# Nanobody mutations against a putative Megasphaera aldolase

A tryptophan sits in the middle of a helical patch on the target, the putative 4-hydroxy-4-methyl-2-oxoglutarate aldolase from Megasphaera. A script mutated a nanobody directed at this patch, building each round on the current lead. All structures were predicted, and every binding outcome was computed from those models rather than measured.

Target sequence: MNFQKDDWQGVSTTSLADALQGVGTMNSHIKPLNKYMRMVGPAFTVQIIKNDCAVVFKALHDAAPGEVLVIDTDGSADVAFLGEIVVHIAQKRGLAGIVIDGCIRDSLDISEGSFPVFAKGAVPKIPAAVYLGKTQQVIQCGGAVVKPGMIIYGDADGVVVVPEEKQIDVVKNAKSKEAADRWKLTRMIPDSDMLQKFLDEQCVHE

Starting nanobody: EVQLVESGGGLVQAGGSLRLSCVASGITISTDVLAWYRQPPGNERDWVATIINDFTAYADSVKGRFTVSRDNAKNTLYLQMNSLEPEDTATYYCWDYVNEIWGQGTLVTVSS

Modelled complex:
């Protein structure tokens, strides 16, 4: 099943999460570096072993345009696995974004740019470079299981991982949620009687 | 391709009833946001009713007289119109909020 970016217009992490009943939602600590960053694309997975960030350059070499780098760290705290050089290379290579279950550096420069980066935080320290990591393995990122090719969607609220085989149904259901919410915002909530009916129905436990 | 086809319109005396149908193809109505609108002769289309899952809402002019429902097995949206008044005379359209598509409409004429 092929990924088509335009099919994902008009959805959000919120509507995707509802369509997946919360499965595939990354932990709340995974945040975009600025609130306007958005990304969607197939996952290129990166597994960092022993704080070795050199595998990130292998991913930059191998990933295809339109892919999202999804980076699993080995649980290391307080080291940065990438900075602005990696981000500029990713942008030049036409990648759709980066999500890392770990820290980055150069956060101001990255947040002022146009390339989407989602991370746990920022620290200036890097680990020693030793090539031990792997790419395109099944990983865990932000508490979510990610396989190569799964669809990664990120916005201000976080990141949702969508199984490749579910993308048609998940997107359809997400768009229905978006349409229902827009109707509620524009027609129901401004009407006191409709709102009262809605609230009464939400509170019935008989 | 998404299509909506309305039927069930006709001529009815005031106080009478009609049930309109809107058969959908290319979509699954159980997960969609659907509505009825009507266009009186020489006027703009007016909202009549919306259904979202089990939630229904109606314009003030039709509350208590009209009921919107759906049959998921038949992929069909219904509008039950009771206690019809001459002011209900209009072409009735179904509308799909997700796909932003109208049906072709069905004419309802209510005679006094």
């Amino acid at each position: 099943m092929n990924f088509q970016k335009d099919d994902w217009q008009g959805v959000s992490t919120t509507s995707l999460a509802d369509a997946l009943q919360g499965v595939g939602t990354m932990n709340s600590h995974i945040k975009p570096l600025n609130k306007y960053m958005r990304m969607v694309g197939p996952a290129f997975t990166v597994q960092i072993i022993k704080n070795d960030c050199a595998v990130v350059f292998k991913a930059l070499h191998d990933a295809a345009p339109g892919e999202v780098l999804v980076i699993d760290t080995d649980g290391s705290a307080d080291v940065a696995f990438l900075g602005e050089i990696v981000v500029h290379i990713a942008q030049k290579r036409g990648l759709a974004g980066i999500v890392i279950d770990g820290c980055i550096r150069d956060s101001l420069d990255i947040s002022e740019g146009s390339f989407p980066v989602f991370a746990k935080g920022a620290v200036p320290k890097i680990p020693a470079a030793v090539y031990l990591g792997k790419t395109q393995q099944v990983i865990q990122c932000g508490g979510a299981v990610v396989k190569p090719g799964m669809i990664i969607y990120g916005d201000a609220d976080g990141v949702v991982v969508v199984p490749e085989e579910k993308q048609i149904d998940v997107v359809k259901n997400a768009k229905s949620k978006e349409a229902a919410d827009r109707w509620k915002l524009t027609r129901m909530i401004p009407d006191s009687d409709m709102l009262q009916k809605f609230l009464d129905e939400q509170c019935v436990h008989e | 391709e998404v299509q909506l086809v309305e039927s069930g319109g006709g001529l009815v005396q005031a106080g009478g009833s009609l049930r309109l149908s809107c058969v959908a193809s290319g979509i699954t109505i159980s997960t969609d946001v659907l509505a009825w609108y009507r266009q009186p002769p020489g006027n703009e289309r007016d909202w009549v009713a919306t259904i979202i899952n089990d939630f229904t809402a109606y314009a003030d002019s039709v509350k208590g007289r009209f009921t919107v429902s759906r049959d998921n097995a038949k992929n069909t949206l219904y509008l039950q119109m009771n206690s019809l008044e001459p002011e209900d005379t209009a072409t009735y359209y179904c509308w799909d909020y997700v796909n932003e598509i109208w049906g072709q409409g069905t004419l309802v004429t209510v005679s006094s």

Numbering is sequential along each chain and follows no antibody scheme. Below, residues numbered under 100 belong to the binder and those over 170 to the target.

In the starting model, the binder's Thr50, Ile52, Phe55 and Ala57 in CDR2 and Tyr97 in CDR3 surrounded that tryptophan, Trp183.

## Round 1: T28D/D32S/F55Y

In CDR1, Thr28 grazed the target's Lys172 and Asp32 grazed Ser176, while Phe55 lay against Trp183, Met188, Lys197 and Phe198. The variant ranked far worse than the start and was dropped. It had no reliable pose, so contacts could not explain the loss.

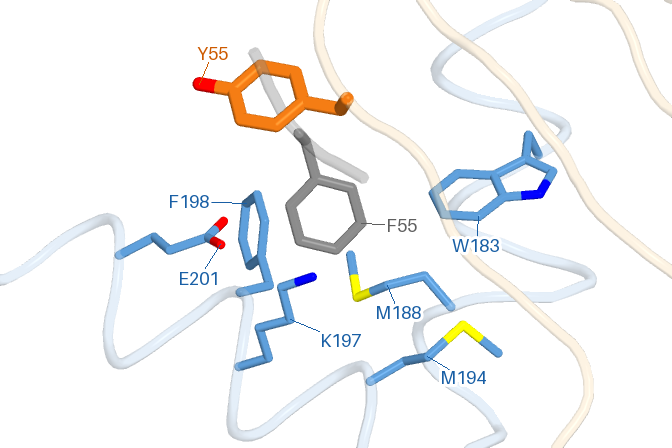
F55Y near the target's Trp183, Lys197 and Phe198, with the old side chain gray, the new one orange and target residues blue. These views use one predicted model apiece and draw its polar contacts as dashes; some don't hold up in repeat predictions, and the text doesn't count them.

## Round 2: V98T

Val98 in CDR3 rested on Ser176. The modelled interface improved, and this variant became the current lead. Thr98 kept that contact, hydrogen-bonded to Ser176 and reached Lys175. Elsewhere, Lys172 gained a backbone hydrogen bond with Thr28 and a salt bridge with Asp32, while Phe55 traded Met188 for Glu201. Threonine resembles valine in shape but carries a hydroxyl, which probably suits a serine neighbor better.

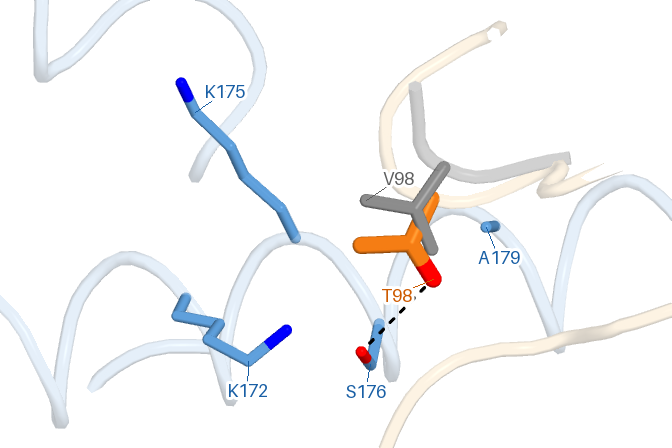
V98T beside the target's Lys172, Lys175 and Ser176.

## Round 3: T31N/D32H/I52Q

Thr31 in CDR1 hydrogen-bonded to Asn173 and Ser176, Asp32 paired with Lys172, and Ile52 covered Ala180 and Trp183. The combination was predicted to be very harmful and could not be placed with confidence. Losing a salt bridge and making a nonpolar contact polar may both have mattered.

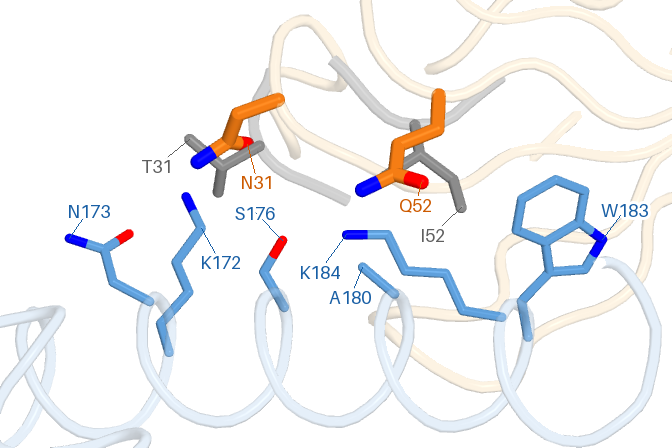
T31N/I52Q with the target's Asn173, Ser176, Ala180 and Trp183.

## Round 4: N99Y

Asn99 in CDR3 only brushed Lys172. Tyrosine was predicted to be harmless but no real help, so the current lead stayed. Tyr99 leaned on Lys172 and Phe55 regained Met188, but the extra packing apparently added little.

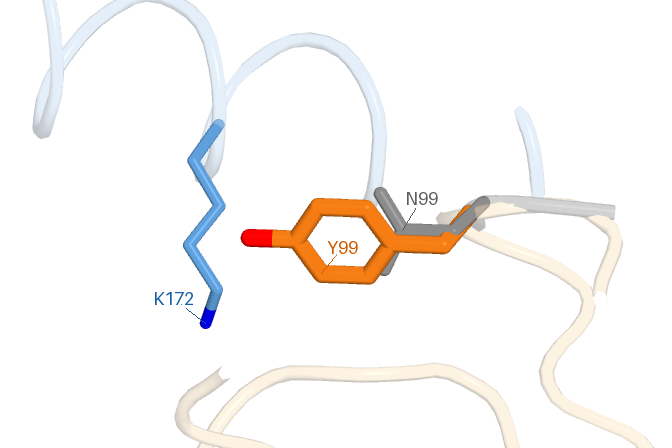
N99Y next to the target's Lys172.

## Round 5: D32R/T50V/A57M

Asp32 formed a salt bridge with Lys172, Thr50 touched and hydrogen-bonded to Trp183, and Ala57 sat against Trp183 and Met194. This design was expected to be a much weaker binder, and its pose was uncertain. Arginine could repel the lysine, valine lacks the hydroxyl and methionine may be too bulky, but these effects were not separated.

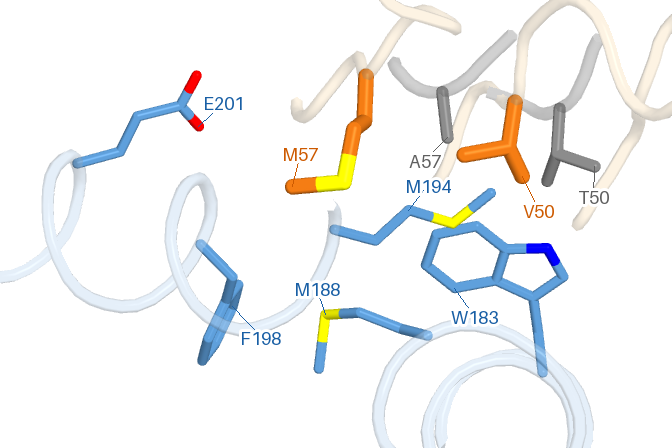
T50V/A57M near the target's Trp183, Met188 and Met194.

## Round 6: T31E/Y97W/T98G

Thr31 bonded to Asn173 and Ser176, Tyr97 lay on Trp183, and Thr98 met Lys175 and Ser176. The modelled interface deteriorated sharply, leaving no dependable pose. Glycine removed the hydroxyl gained in round 2, which is one plausible cause among several.

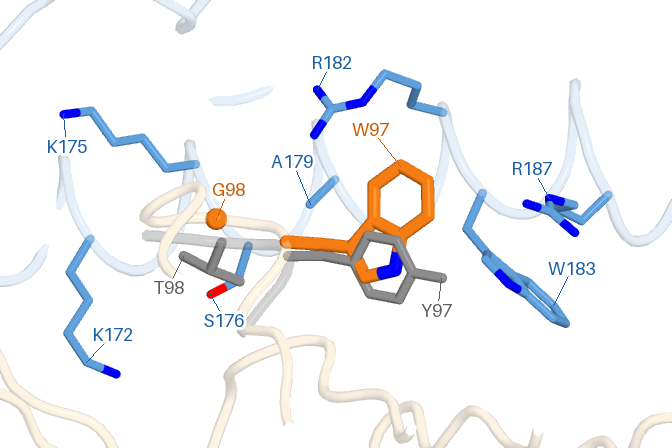
Y97W/T98G with the target's Lys175, Ser176 and Trp183.

## Round 7: Y97E

This mutation replaced only the Tyr97 ring that flanked Trp183. It was computed to be strongly unfavorable. Glu97 touched Ala179 and formed a salt bridge with Arg182, but no longer met the tryptophan. An exposed ion pair was probably poor compensation for aromatic packing.

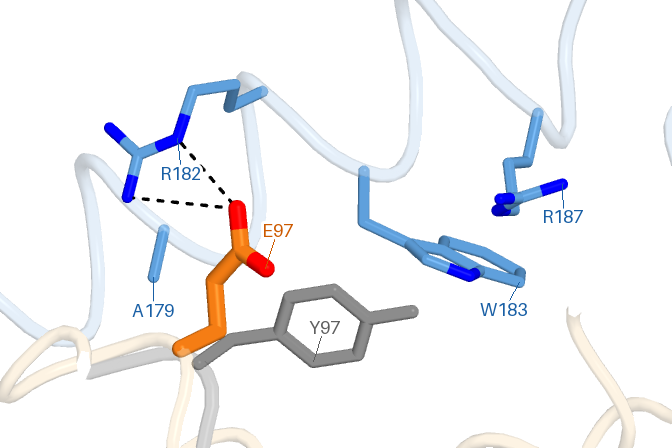
Y97E among the target's Ala179, Arg182 and Trp183.

## Round 8: I52V/F55Y/T98K

Ile52 contacted Ala180 and Trp183, Phe55 lay among Trp183, Lys197, Phe198 and Glu201, and Thr98 bonded to Ser176 beside Lys175. The variant ranked far below the current lead and gave no trustworthy pose. A lysine so near the target's lysines may have been repelled, though the subtler CDR2 mutations could also have contributed.

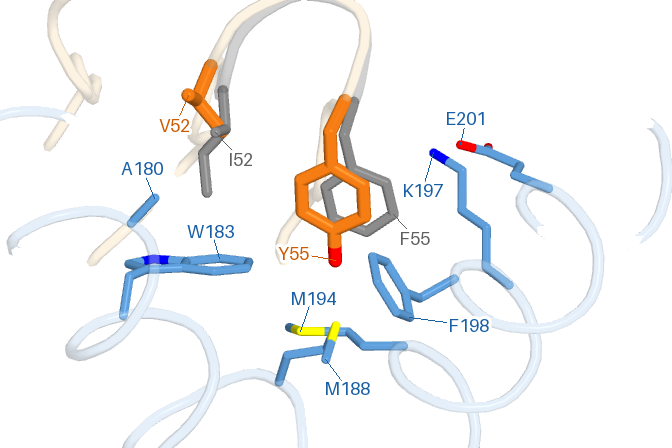
I52V/F55Y laid onto the earlier design's pose, near the target's Ala180, Trp183 and Phe198.

## Round 9: T28D/T31I/N99D

Thr28 had a backbone hydrogen bond with Lys172, Thr31 bonded to Asn173 and Ser176, and Asn99 scarcely reached Lys172. Together the mutations were predicted to be helpful, and all three joined V98T in the current lead.

Asp28 and Ile31 preserved the backbone bonds. Ile31 gave up the hydrogen bond to Asn173 and instead packed against it and Lys172, while Asp99 formed a salt bridge with Lys172. Lysine has a nonpolar stem and a charged tip, so this mixture plausibly suited it, although no single mutation can be credited.

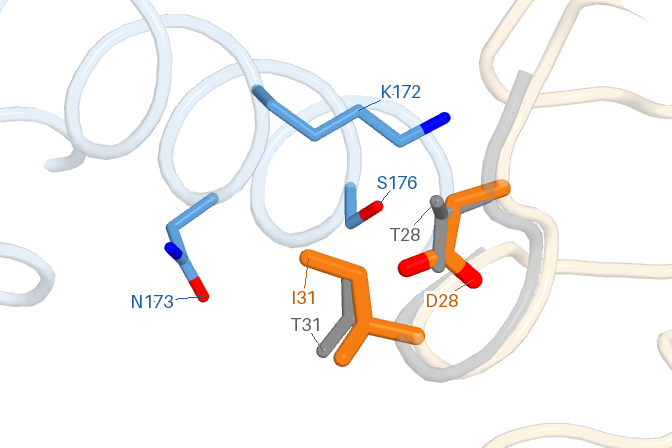
T28D/T31I beside the target's Lys172, Asn173 and Ser176.

## Round 10: D32G/T56N/Y97L

Asp32 paired with Lys172, Thr56 in CDR2 hydrogen-bonded to Lys197, and Tyr97 bordered Trp183. A large deterioration of the modelled interface followed. Leu97 still touched Trp183, but Asn56 kept only the backbone bond to Lys197, and Gly32 merely skimmed Ser176. Lys172 also lost Asp28 and Asp99, suggesting that its partners depend on one another.

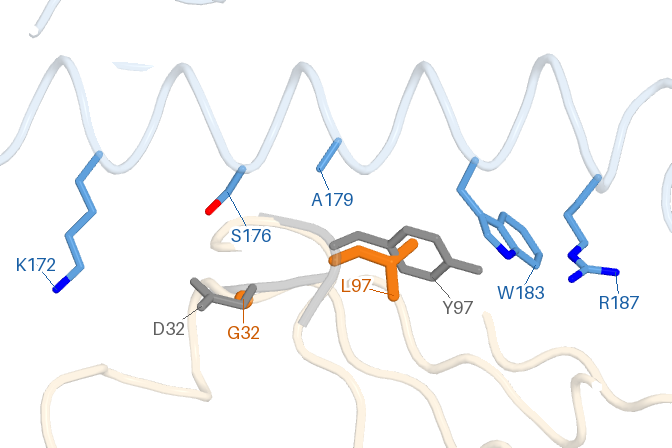
D32G/Y97L with the target's Lys172, Ser176 and Trp183.

## Round 11: I31D/F55L/Y97K

Ile31 lay along Lys172 and Asn173, while Phe55 and Tyr97 both met Trp183. Much weaker binding was predicted, and no convincing pose emerged. Removing two aromatic neighbors of the tryptophan is a likely reason, though I31D may have shared the blame.

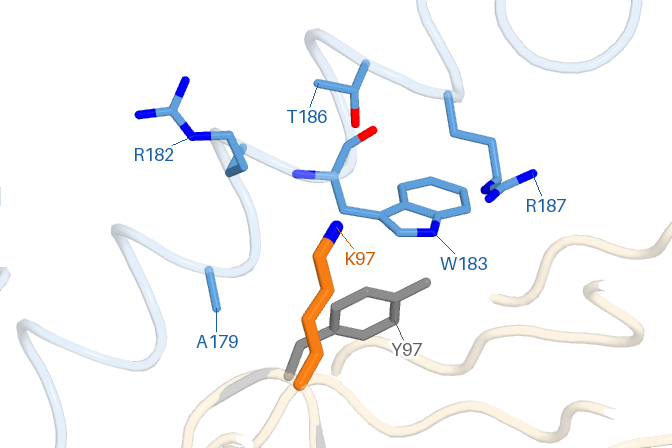
Y97K laid onto the earlier design's pose, near the target's Arg182, Trp183 and Arg187.

## Round 12: F55E

Phe55 was nestled among Trp183, Lys197, Phe198 and Glu201. With glutamate there, the design ranked worse. Glu55 found no consistent partner and Thr56 lost its backbone bond to Lys197, although framework Trp47 reached Trp183. A carboxylate probably fits poorly beside aromatic rings and another acid.

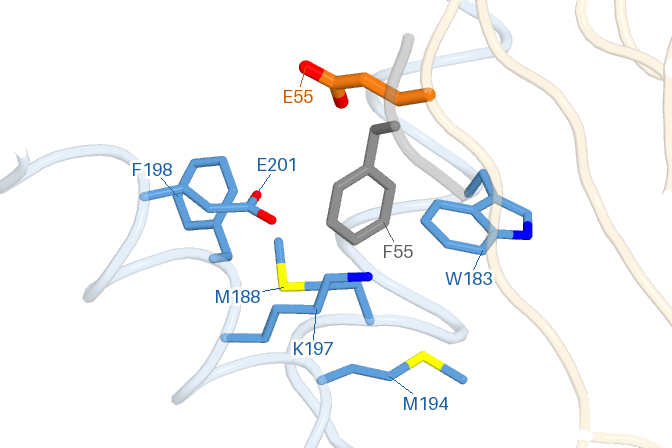
F55E near the target's Trp183, Lys197, Phe198 and Glu201.

## Round 13: V33N/I52V/F55L

Val33 in CDR1 covered Ala179 and Ala180, Ile52 spanned Ala180 and Trp183, and Phe55 extended this surface toward Phe198. The set was computed to be highly unfavorable and yielded no credible pose. One polar and two smaller side chains may have left this nonpolar stretch poorly covered.

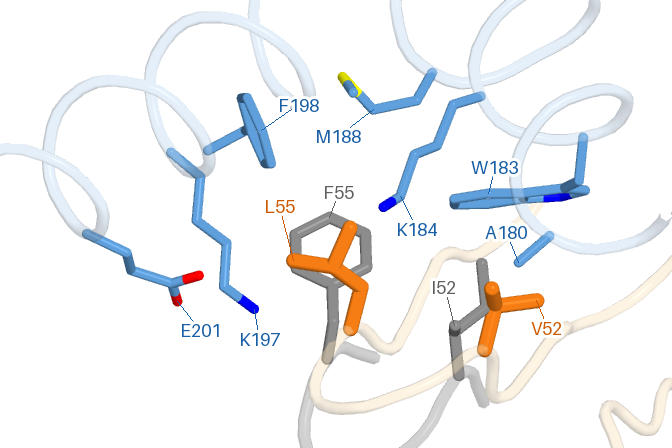
I52V/F55L with the target's Ala180, Trp183 and Phe198.

## Round 14: D28T/D32H/I52F

Asp28 and Asp32 both held Lys172, and Ile52 rested on Ala180 and Trp183. The result ranked much worse than the current lead. Phe52 kept those contacts and added Lys184, and Ile31 gained packing with Ser176. However, positions 28, 32 and 99 all lost their bonds to Lys172, which probably outweighed the gains.

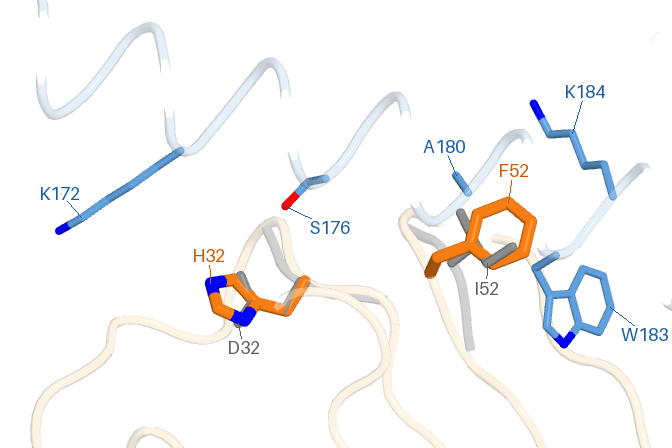
D32H/I52F near the target's Lys172, Trp183 and Lys184.

## Round 15: Y58Q

Tyr58 in CDR2 made only glancing contact with Met194. The ranking was essentially unchanged, and the mutation was not kept. Gln58 was just as peripheral, which may explain the tolerance. In the framework, Trp47 reached Trp183 and Lys63 paired with Asp193, while Asp60 approached the like-charged Asp191.

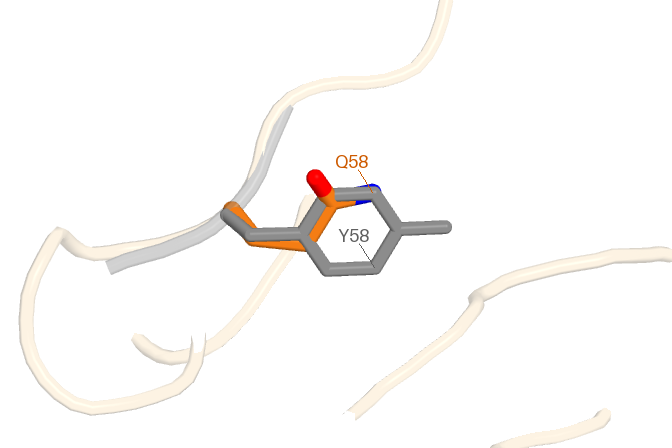
Y58Q, with no target residue close enough to be drawn.

## Round 16: T50A/T56I/D99S

Thr50 hydrogen-bonded to Trp183, Thr56 did so to Lys197, and Asp99 paired with Lys172. These mutations were predicted to do considerable harm. Ala50 still touched Trp183 and Ile56 retained the backbone bond, but all three polar side-chain interactions disappeared. Their combined loss is the likely cause.

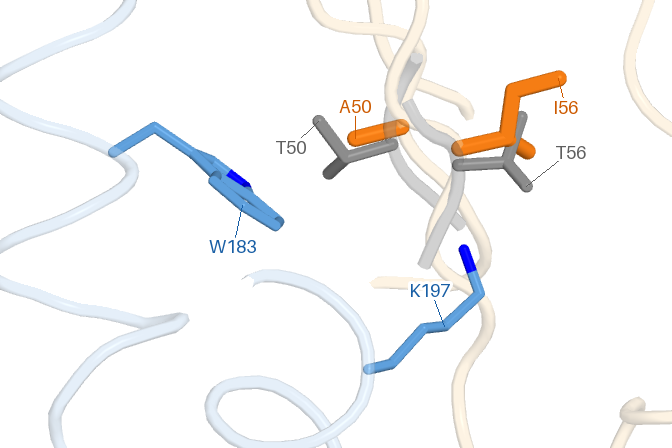
T50A/T56I beside the target's Trp183 and Lys197.

## Round 17: T98V

Thr98 now touched Lys172, Lys175 and Ser176, with a hydrogen bond to the serine. Restoring valine made the modelled interface deteriorate greatly. Val98 met only Ser176, and Lys172 lost its bonds with Asp28, Asp32 and Asp99. Together with round 2, this suggests that the hydroxyl helps position both CDR1 and CDR3 around the lysine.

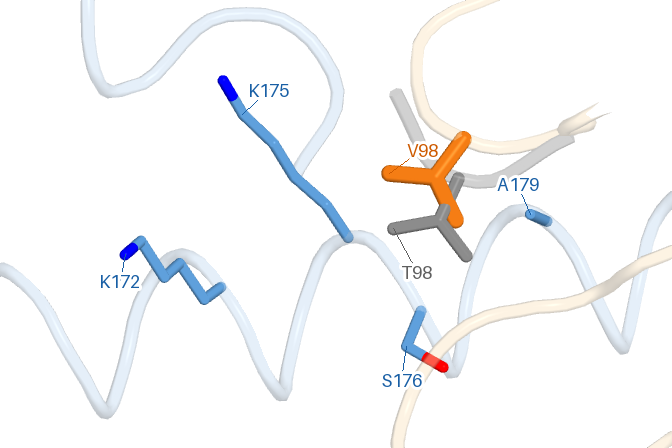
T98V beside the target's Lys172, Lys175 and Ser176.

## Round 18: I31T/D32Y/T50I

Ile31 leaned on Lys172 and Asn173, Asp32 paired with Lys172, and Thr50 bonded to Trp183. The variant was expected to bind far more weakly. Thr31 kept only the backbone bond to Ser176, Tyr32 hardly touched the target, and Ile50 met Trp183 without a hydrogen bond. Asp28 lost Lys172, Trp47 lost Arg187, and Phe55 exchanged Glu201 for Met188, so the whole interface may have shifted.

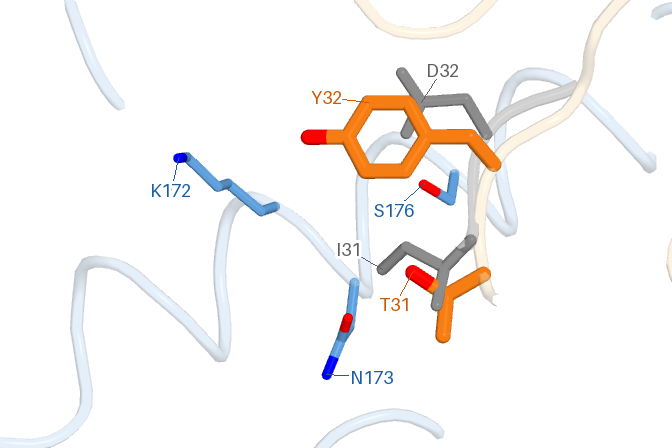
I31T/D32Y with the target's Lys172, Asn173 and Ser176.

## Final design: T28D/T31I/V98T/N99D

The best design came from round 9. It ranked far better than the start, and its interface was predicted with moderate confidence.

Final sequence: EVQLVESGGGLVQAGGSLRLSCVASGIDISIDVLAWYRQPPGNERDWVATIINDFTAYADSVKGRFTVSRDNAKNTLYLQMNSLEPEDTATYYCWDYTDEIWGQGTLVTVSS

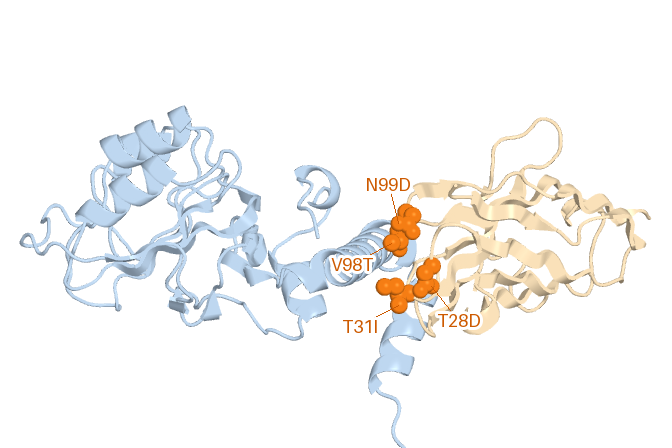
The final complex, with the target pale blue, the binder pale orange and the side chains that differ from the start as orange spheres.

## What this target wants from a binder

The predictions favor close packing around the target's Trp183. Aromatic Phe55 and Tyr97 have the most direct support, since glutamate alone at either position was unfavorable. Nonpolar Val33 and Ile52, small Ala57, and hydrogen-bonding Thr50 and Thr56 complete this part of the interface, although they were only changed in combinations.

Near the target's Lys172 and Ser176, the models favor threonine at 98, the clearest single gain. They also favor acids at 32 and 99, accompanied by Asp28 and Ile31, though that evidence comes from grouped mutations.

The predictions argue against putting charges at 55 or 97, removing the hydroxyl at 98, or breaking the bonds around Lys172. Position 58 tolerated glutamine, but at the core positions, new contacts did not make up for those lost.